Designing a minibinder for D-aminoacyl-tRNA deacylase

D-aminoacyl-tRNA deacylase is an enzyme that removes D-amino acids mistakenly attached to tRNA. The site considered here is a face of beta sheet, an exposed strand edge and the nearby loops.

Target sequence: MRAVVQRVSQASVMVGEEMKSSISSGILALIGIEQDDTLDDMNYMVDKILNLRIFNDSRGIMNLSLLDLNLELLGVSQFTLYGDTRKGRRPSYNKAASPDHARKLFSDLEEMFLQRHQRCRFGEFQAHMDVSLMNDGPVTLLIDSRKEF

Starting binder, 64 residues: GKSFEIIFNEPDVKAKISFDDKKVEIDLLIAKLGKGSEKFFIALAELLQSQPGKEVKLKISYLH

Predicted starting complex, target first:
């Protein structure tokens, strides 16, 4: 599981002409979910994002997390369908690219974020999305739960 | 100010990034997300680190 984390003063997601989600100060996370991601990958990503020390304390030092300041998260998650990387090969009984599995991974990740921080907002699963943000800083981080980059 | 464009053209991800002294606009066309999109995530992180205080607009679409 990979994410680009951006510190923002504002962020929003539009689906069509309708505002789906918006936040003020906090984090925008663009999260790439892979089909073989596990609960451990989700736990790592959620814990890492919510506890990153990227917000300034009273001395101007980045020593505070999203949780410390009770700020907002806007998560925009994308999902990789299994089978597209195995062109020319077809293991018929092990192919597990299903809409239910994809939806479950997305739902589990969102639930895990919300269990630890109620001020999380999300985009819409498999929708065309217009994302707007105001870059605060900048502070940008790339996170990989498998350390592969 | 001057404007700049960066074209990202990978099998899994196509993107056009346009920026000037005030804003960044990103048209992102995702064929599929997977390990092949790592280059795009790295490039995006590096660009955003160089663009302080700018509004960023990101359009996310899927290729059929």

All structures and binding outcomes here are predictions from computer models, not measurements. At the start, the binder's fourth strand pairs with the target's strand ending at Asn135, while its helix lies over target Val4 and Leu142. Each variant is made from, and compared with, the best design so far, called the reference.

Does S61E make the binder stick better to the target? No, predicted binding stays roughly where it was. Ser61, on the binder's fourth strand, hydrogen-bonds to target His128, and glutamate rests against that ring instead. The two contacts seem interchangeable, and serine stays.

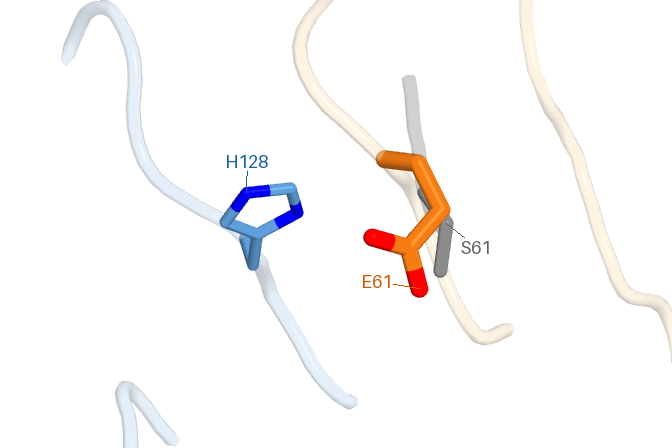
S61E beside target His128, with the old side chain gray, the new one orange and target residues blue. Only one of the repeated predictions is pictured each time, with dashes for its possible hydrogen bonds; only those that persist from model to model count as bonds in the text.

How does K35E alter the way the binder recognises the target? Predicted recognition is essentially unchanged. The binder's loop lysine only grazes target Arg2 and Glu148, and glutamate only grazes target Thr85. Such light contact may explain why reversing the charge matters little. Lysine stays.

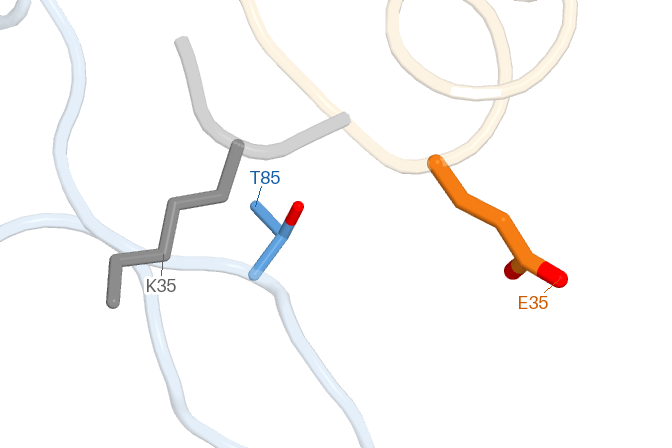
K35E near target Thr85.

Is K32R/L58N affinity-enhancing, affinity-reducing or neutral? It is predicted to reduce affinity, and no reliable pose emerges. Binder Lys32, on the third strand, has no stable contact here, but Leu58, on the fourth, packs against target Leu30 and Val131. Polar asparagine probably suits that greasy patch poorly, though the changes are not tested separately.

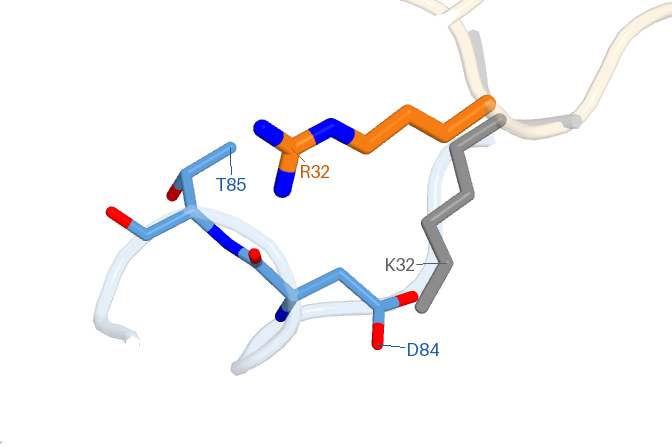
K32R laid onto the reference pose, near target Asp84 and Thr85.

Does K35Q/P52L raise, lower or preserve binding? It lowers predicted binding, leaving the binder's placement uncertain. Both loop residues touch the target only lightly, Pro52 near target Asn135, Gly137 and Pro138. Proline's rigidity may help shape the turn into the fourth strand, but the contacts alone do not explain the loss.

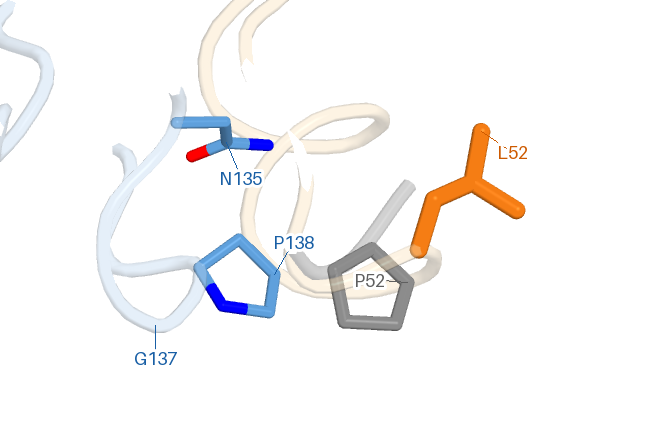
P52L laid onto the reference pose, near target Asn135, Gly137 and Pro138.

Would L48Y/P52K give a tighter grip? No, predicted binding is worse, with no dependable pose. In the reference, Leu48 on the binder's helix packs against target Gln6 and Thr140, and its backbone bonds to Asn135. Tyrosine may be too bulky there, and the loop again loses its proline, so either change could be responsible.

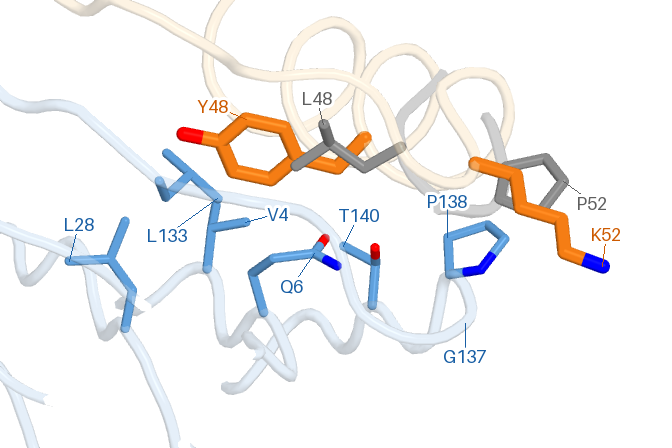
L48Y/P52K among target Val4, Gln6, Leu133, Pro138 and Thr140.

What does Q51S do to recognition? Predicted recognition improves greatly. Both residues hydrogen-bond to target Asn135 through the binder's loop backbone, and neighbouring Pro52 now packs against target Gly137. The smaller side chain may let the loop settle closer. This variant becomes the reference.

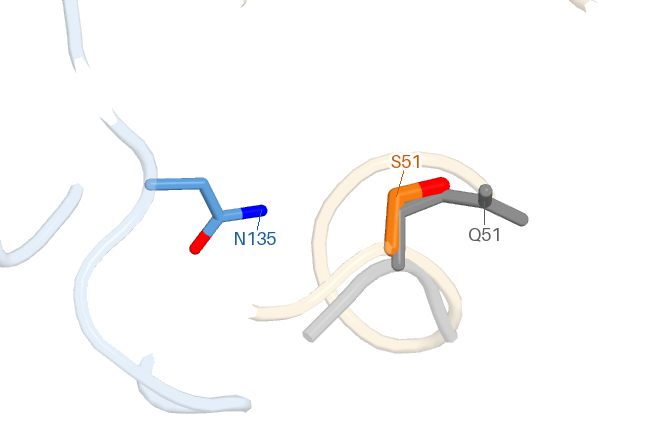
Q51S beside target Asn135.

How would you classify the effect of L28Y/A45L on affinity? It is strongly affinity-reducing in the model, which cannot place the binder with confidence. Binder Leu28, on the third strand, only brushes target Gln78, while Ala45 in the helix sits against target Leu142. Both replacements are larger, so crowding is a plausible cause.

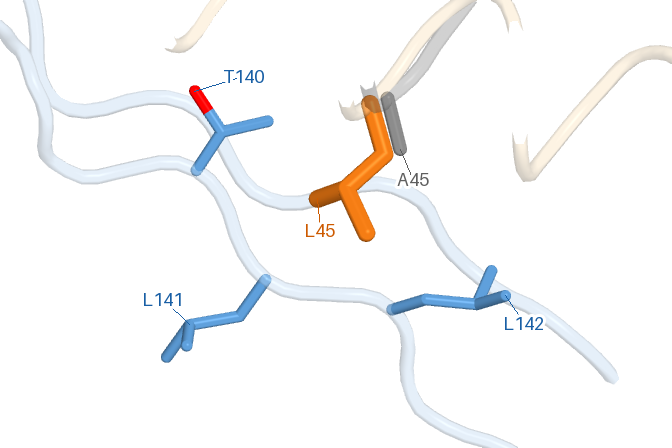
A45L near target Thr140, Leu141 and Leu142.

Consider L48H/S51Q: does binding rise, fall or hold? Predicted binding falls sharply. Histidine trades leucine's packing on target Gln6 and Thr140 for contacts with Met134 and Asn135, and Gln51 makes no lasting contact. The pose shifts, and binder Glu38 loses its salt bridge to target Arg2. Local contacts gained by histidine apparently fail to compensate.

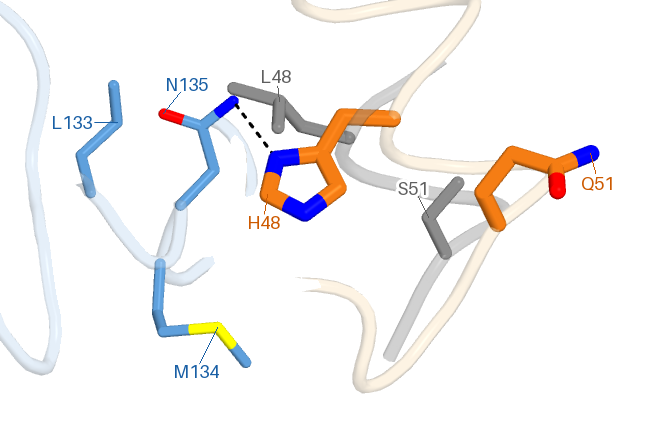
L48H/S51Q near target Leu133, Met134 and Asn135.

Does L48H/E55D help the binder hold on? No, predicted binding is much worse, and no credible pose is found. Besides replacing binder Leu48, this shortens Glu55, which lies against target Met134 from the fourth strand. Every replacement of Leu48 so far accompanies a loss, suggesting that rings fit poorly there, although each comes with a second change.

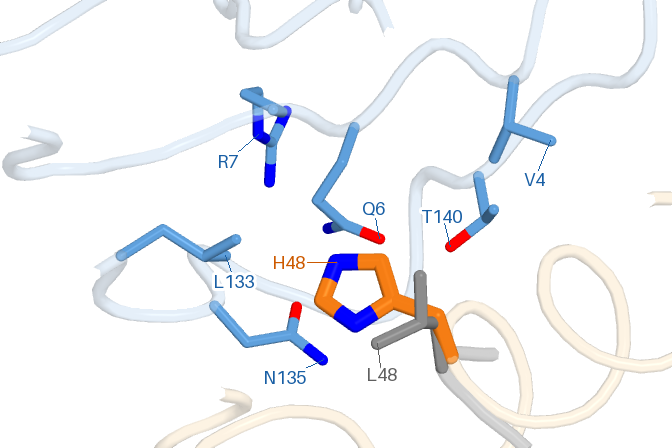
L48H laid onto the reference pose, near target Val4, Gln6, Asn135 and Thr140.

How does E5D/D27T affect recognition? Predicted recognition improves. Neither position, on the binder's first and third strands, holds a target contact before or after. Elsewhere, binder Leu33 and Ser37 gain hydrogen bonds to target Thr80 and Arg2, respectively, and Leu44 packs on target Val4, while binder Leu48 and Pro52 lose contacts. The effect seems indirect, and both changes enter the reference.

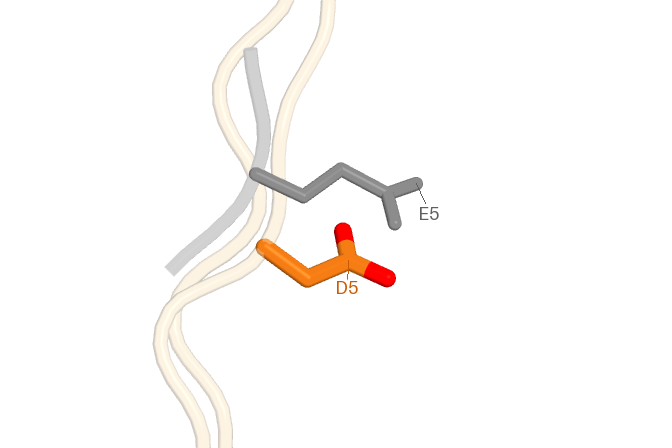
E5D, with no target residue close enough to draw.

Is N9D enhancing, reducing or neutral for affinity? It is predicted to reduce affinity greatly. Neither residue at this position on the binder's first strand engages the target. Binder Gly53 loses a backbone hydrogen bond to target Asn135, while Ala45 gains packing on target Leu142. These small shifts do not readily explain so large a drop.

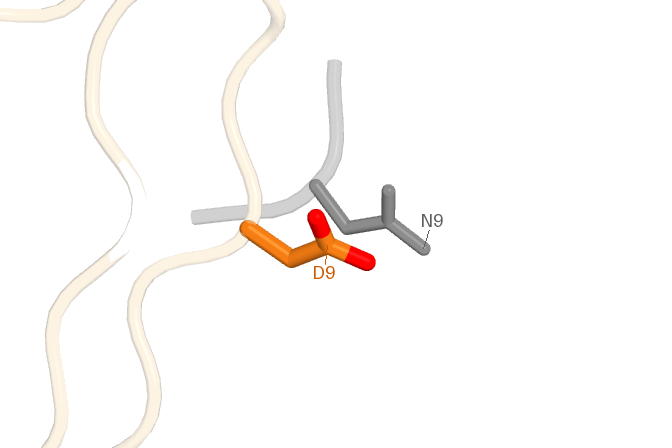
N9D, with no target residue within drawing range.

Does L63I raise, lower or preserve binding? It lowers predicted binding substantially. Neither side chain, at the end of the binder's fourth strand, steadily touches the target. The binder gains contacts around target Asn135 and Pro138, but its Leu33 and Gly53 lose backbone bonds to target Thr80 and Asn135. Isoleucine's branching may subtly alter the fold.

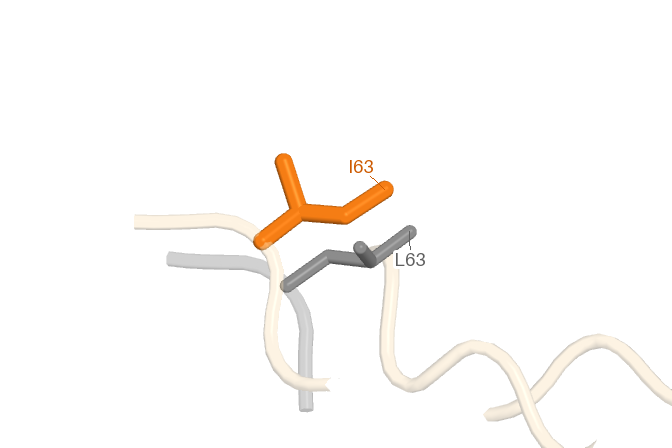
L63I, with no target residue nearby to draw.

Does N9D/S51Q make the binder stick better? Yes, predicted binding improves. Binder Asp9 stays out of contact, but where Ser51 only skims target Asn135 and Pro138, Gln51 bonds to Asn135 through its backbone. Binder Leu48 and Gly53 also form backbone bonds with that asparagine, though Gln49 loses its hydrogen bonds to target Thr140.

Since N9D alone fares badly, glutamine makes the difference alongside Asp9. Yet serine is favored earlier, so the preference at position 51 appears to depend on the rest of the binder. Both changes are carried forward.

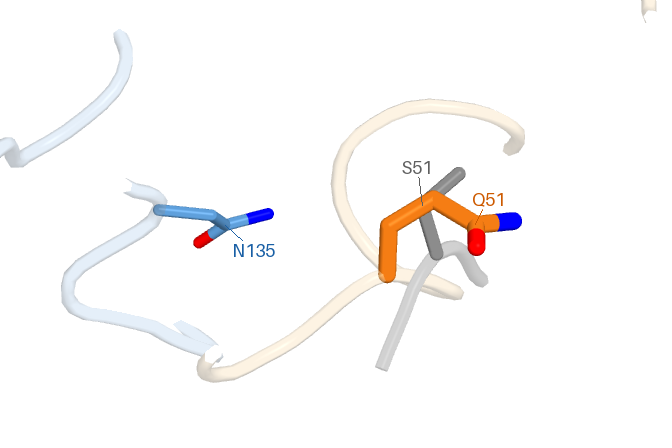
S51Q beside target Asn135.

How does I30N/A31T alter recognition? Predicted recognition worsens greatly. On the binder's third strand, Ile30 packs against target Gln78, a contact asparagine does not keep. Thr31, like alanine, hardly reaches target Thr80. The binder also loses its backbone bond to Thr80 and its salt bridge to target Arg2, suggesting that this side of the interface loosens.

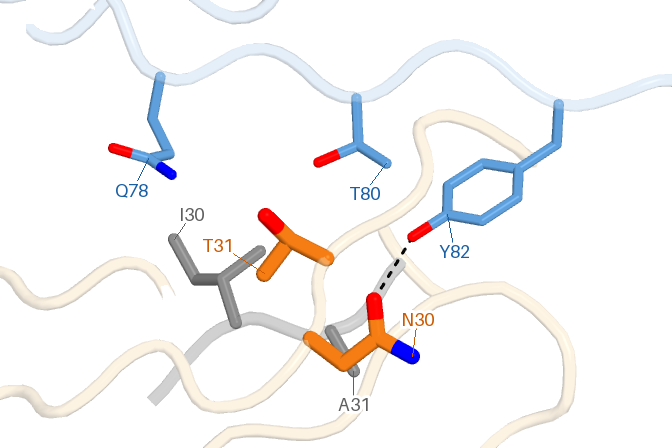
I30N/A31T near target Gln78, Thr80 and Tyr82.

Which category fits P11Q/P52M: enhancing, reducing or neutral? It is strongly affinity-reducing by prediction, with no trustworthy pose. Binder Pro11 sits in a loop without steady target contact, whereas Pro52 now packs against target Gly137 and Pro138. Removing both prolines could leave the loops too flexible, but their contributions cannot be separated.

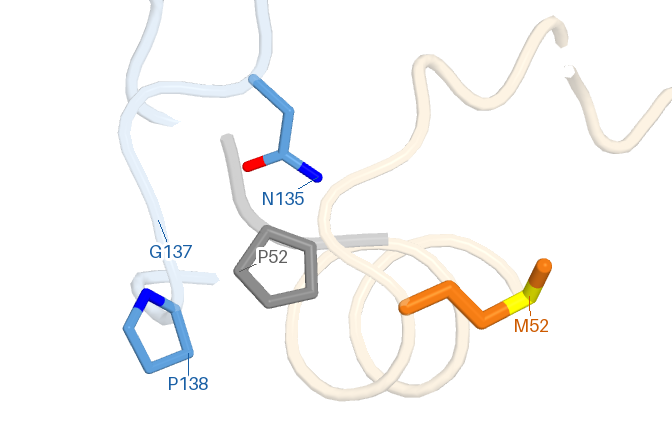
P52M laid onto the reference pose, near target Asn135, Gly137 and Pro138.

Consider K32W/E55T: is binding raised, lowered or preserved? Predicted binding is much lower. Binder Lys32 now lies against target Thr80 and Tyr82, whereas tryptophan merely brushes Leu81. Thr55 keeps glutamate's contact with target Met134 but loses its hydrogen bond to Ser132. Long, flexible polar side chains may reach these partners better.

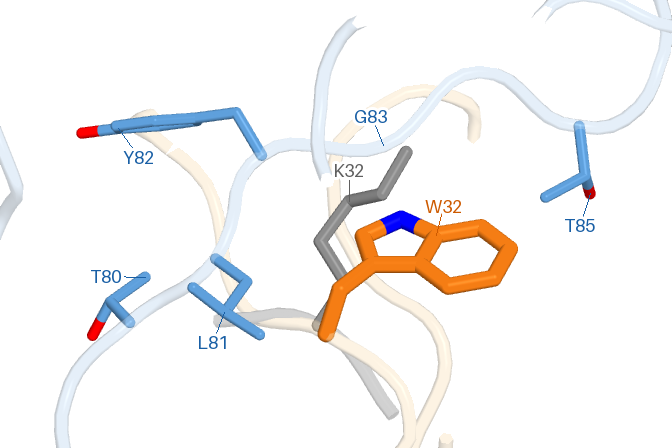
K32W near target Thr80, Leu81 and Tyr82.

Would L58K/Y62I strengthen the binder's hold? No, predicted binding is far weaker, and the pose is unresolved. Lysine would put a charge against hydrophobic target Leu30 and Val131, where binder Leu58 sits. Isoleucine lacks the ring and hydroxyl of binder Tyr62, which packs on target Gln78 and Ala127 and bonds to the Ser77 backbone. Either loss could matter.

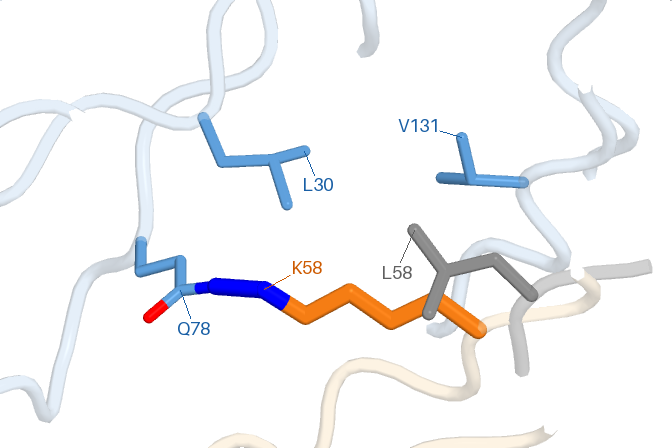
L58K near target Leu30, Gln78 and Val131.

What happens to recognition with F41T/E55F? It deteriorates sharply in the model. Phe41 on the binder's helix covers target Arg2, Val4 and Gly32, while the smaller threonine scarcely reaches Val4 and Leu142. Phe55 spreads over target Ser132 to Met134 but loses the hydrogen bond to Ser132. Binder hydrogen bonds to target Arg2 and Thr80 also disappear, perhaps because the helix loses its support.

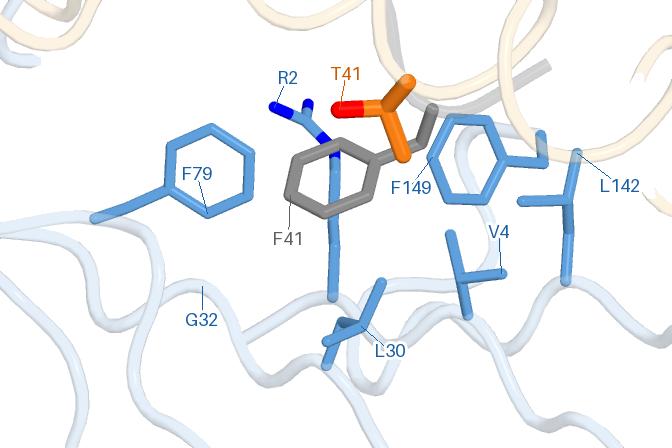
F41T among target Arg2, Val4, Gly32 and Leu142.

Does K32L/S37Q count as enhancing, reducing or neutral? It is predicted to reduce affinity markedly. Leucine gives up binder Lys32's packing on target Thr80 and Tyr82, only skimming Leu81. In the binder's loop, glutamine loses Ser37's hydrogen bond to target Arg2, possibly because it is too long for that geometry. Neither change is carried forward.

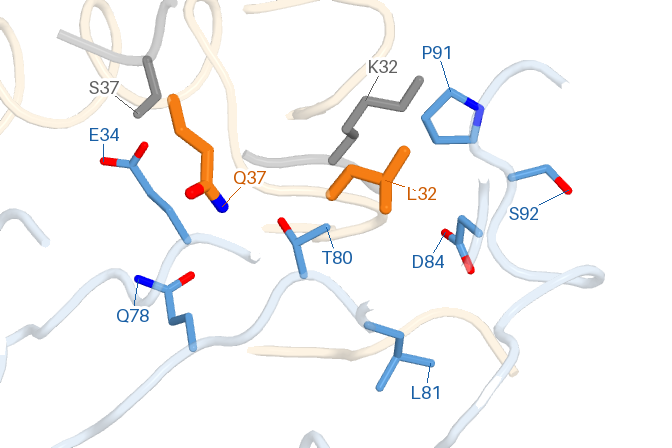
K32L/S37Q near target Glu34, Thr80 and Leu81.

The best design overall carries E5D/N9D/D27T, with Gln51 restored. Its modelled interface is confident, and its predicted binding is far better than the start's, although none of the retained changes steadily touches the target.

Final sequence: GKSFDIIFDEPDVKAKISFDDKKVEITLLIAKLGKGSEKFFIALAELLQSQPGKEVKLKISYLH

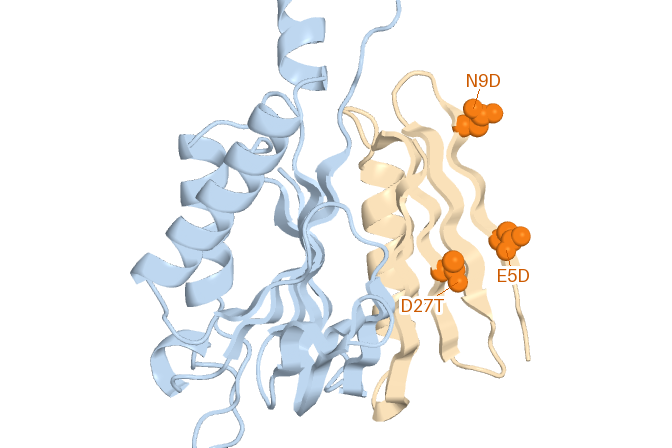
The final complex, with the target pale blue, the binder pale orange and side chains that differ from the start as orange spheres.

For this target, the predictions favor a binder strand whose backbone pairs along target Met129 to Asn135, entered through a turn containing Pro52. They favor hydrophobic binder Leu58 against target Leu30 and Val131, aromatic Phe41 over target Val4, and Ile30 and Tyr62 against target Gln78. On the binder's helix, small Ala45 and aliphatic Leu48 appear to fit. Around the rim, binder Ser37 and Glu38 supply polar partners for target Arg2, Lys32 reaches target Thr80 and Tyr82, and Glu55 bonds to target Ser132. Binder positions 35 and 61 each tolerate glutamate.

The predictions argue against polar residues in the hydrophobic patch, extra bulk under the helix and removal of the turn's proline, though that evidence comes from paired changes. Position 51 and residues away from the interface are best judged in combination, since their predicted effects can be large and can depend on the surrounding sequence.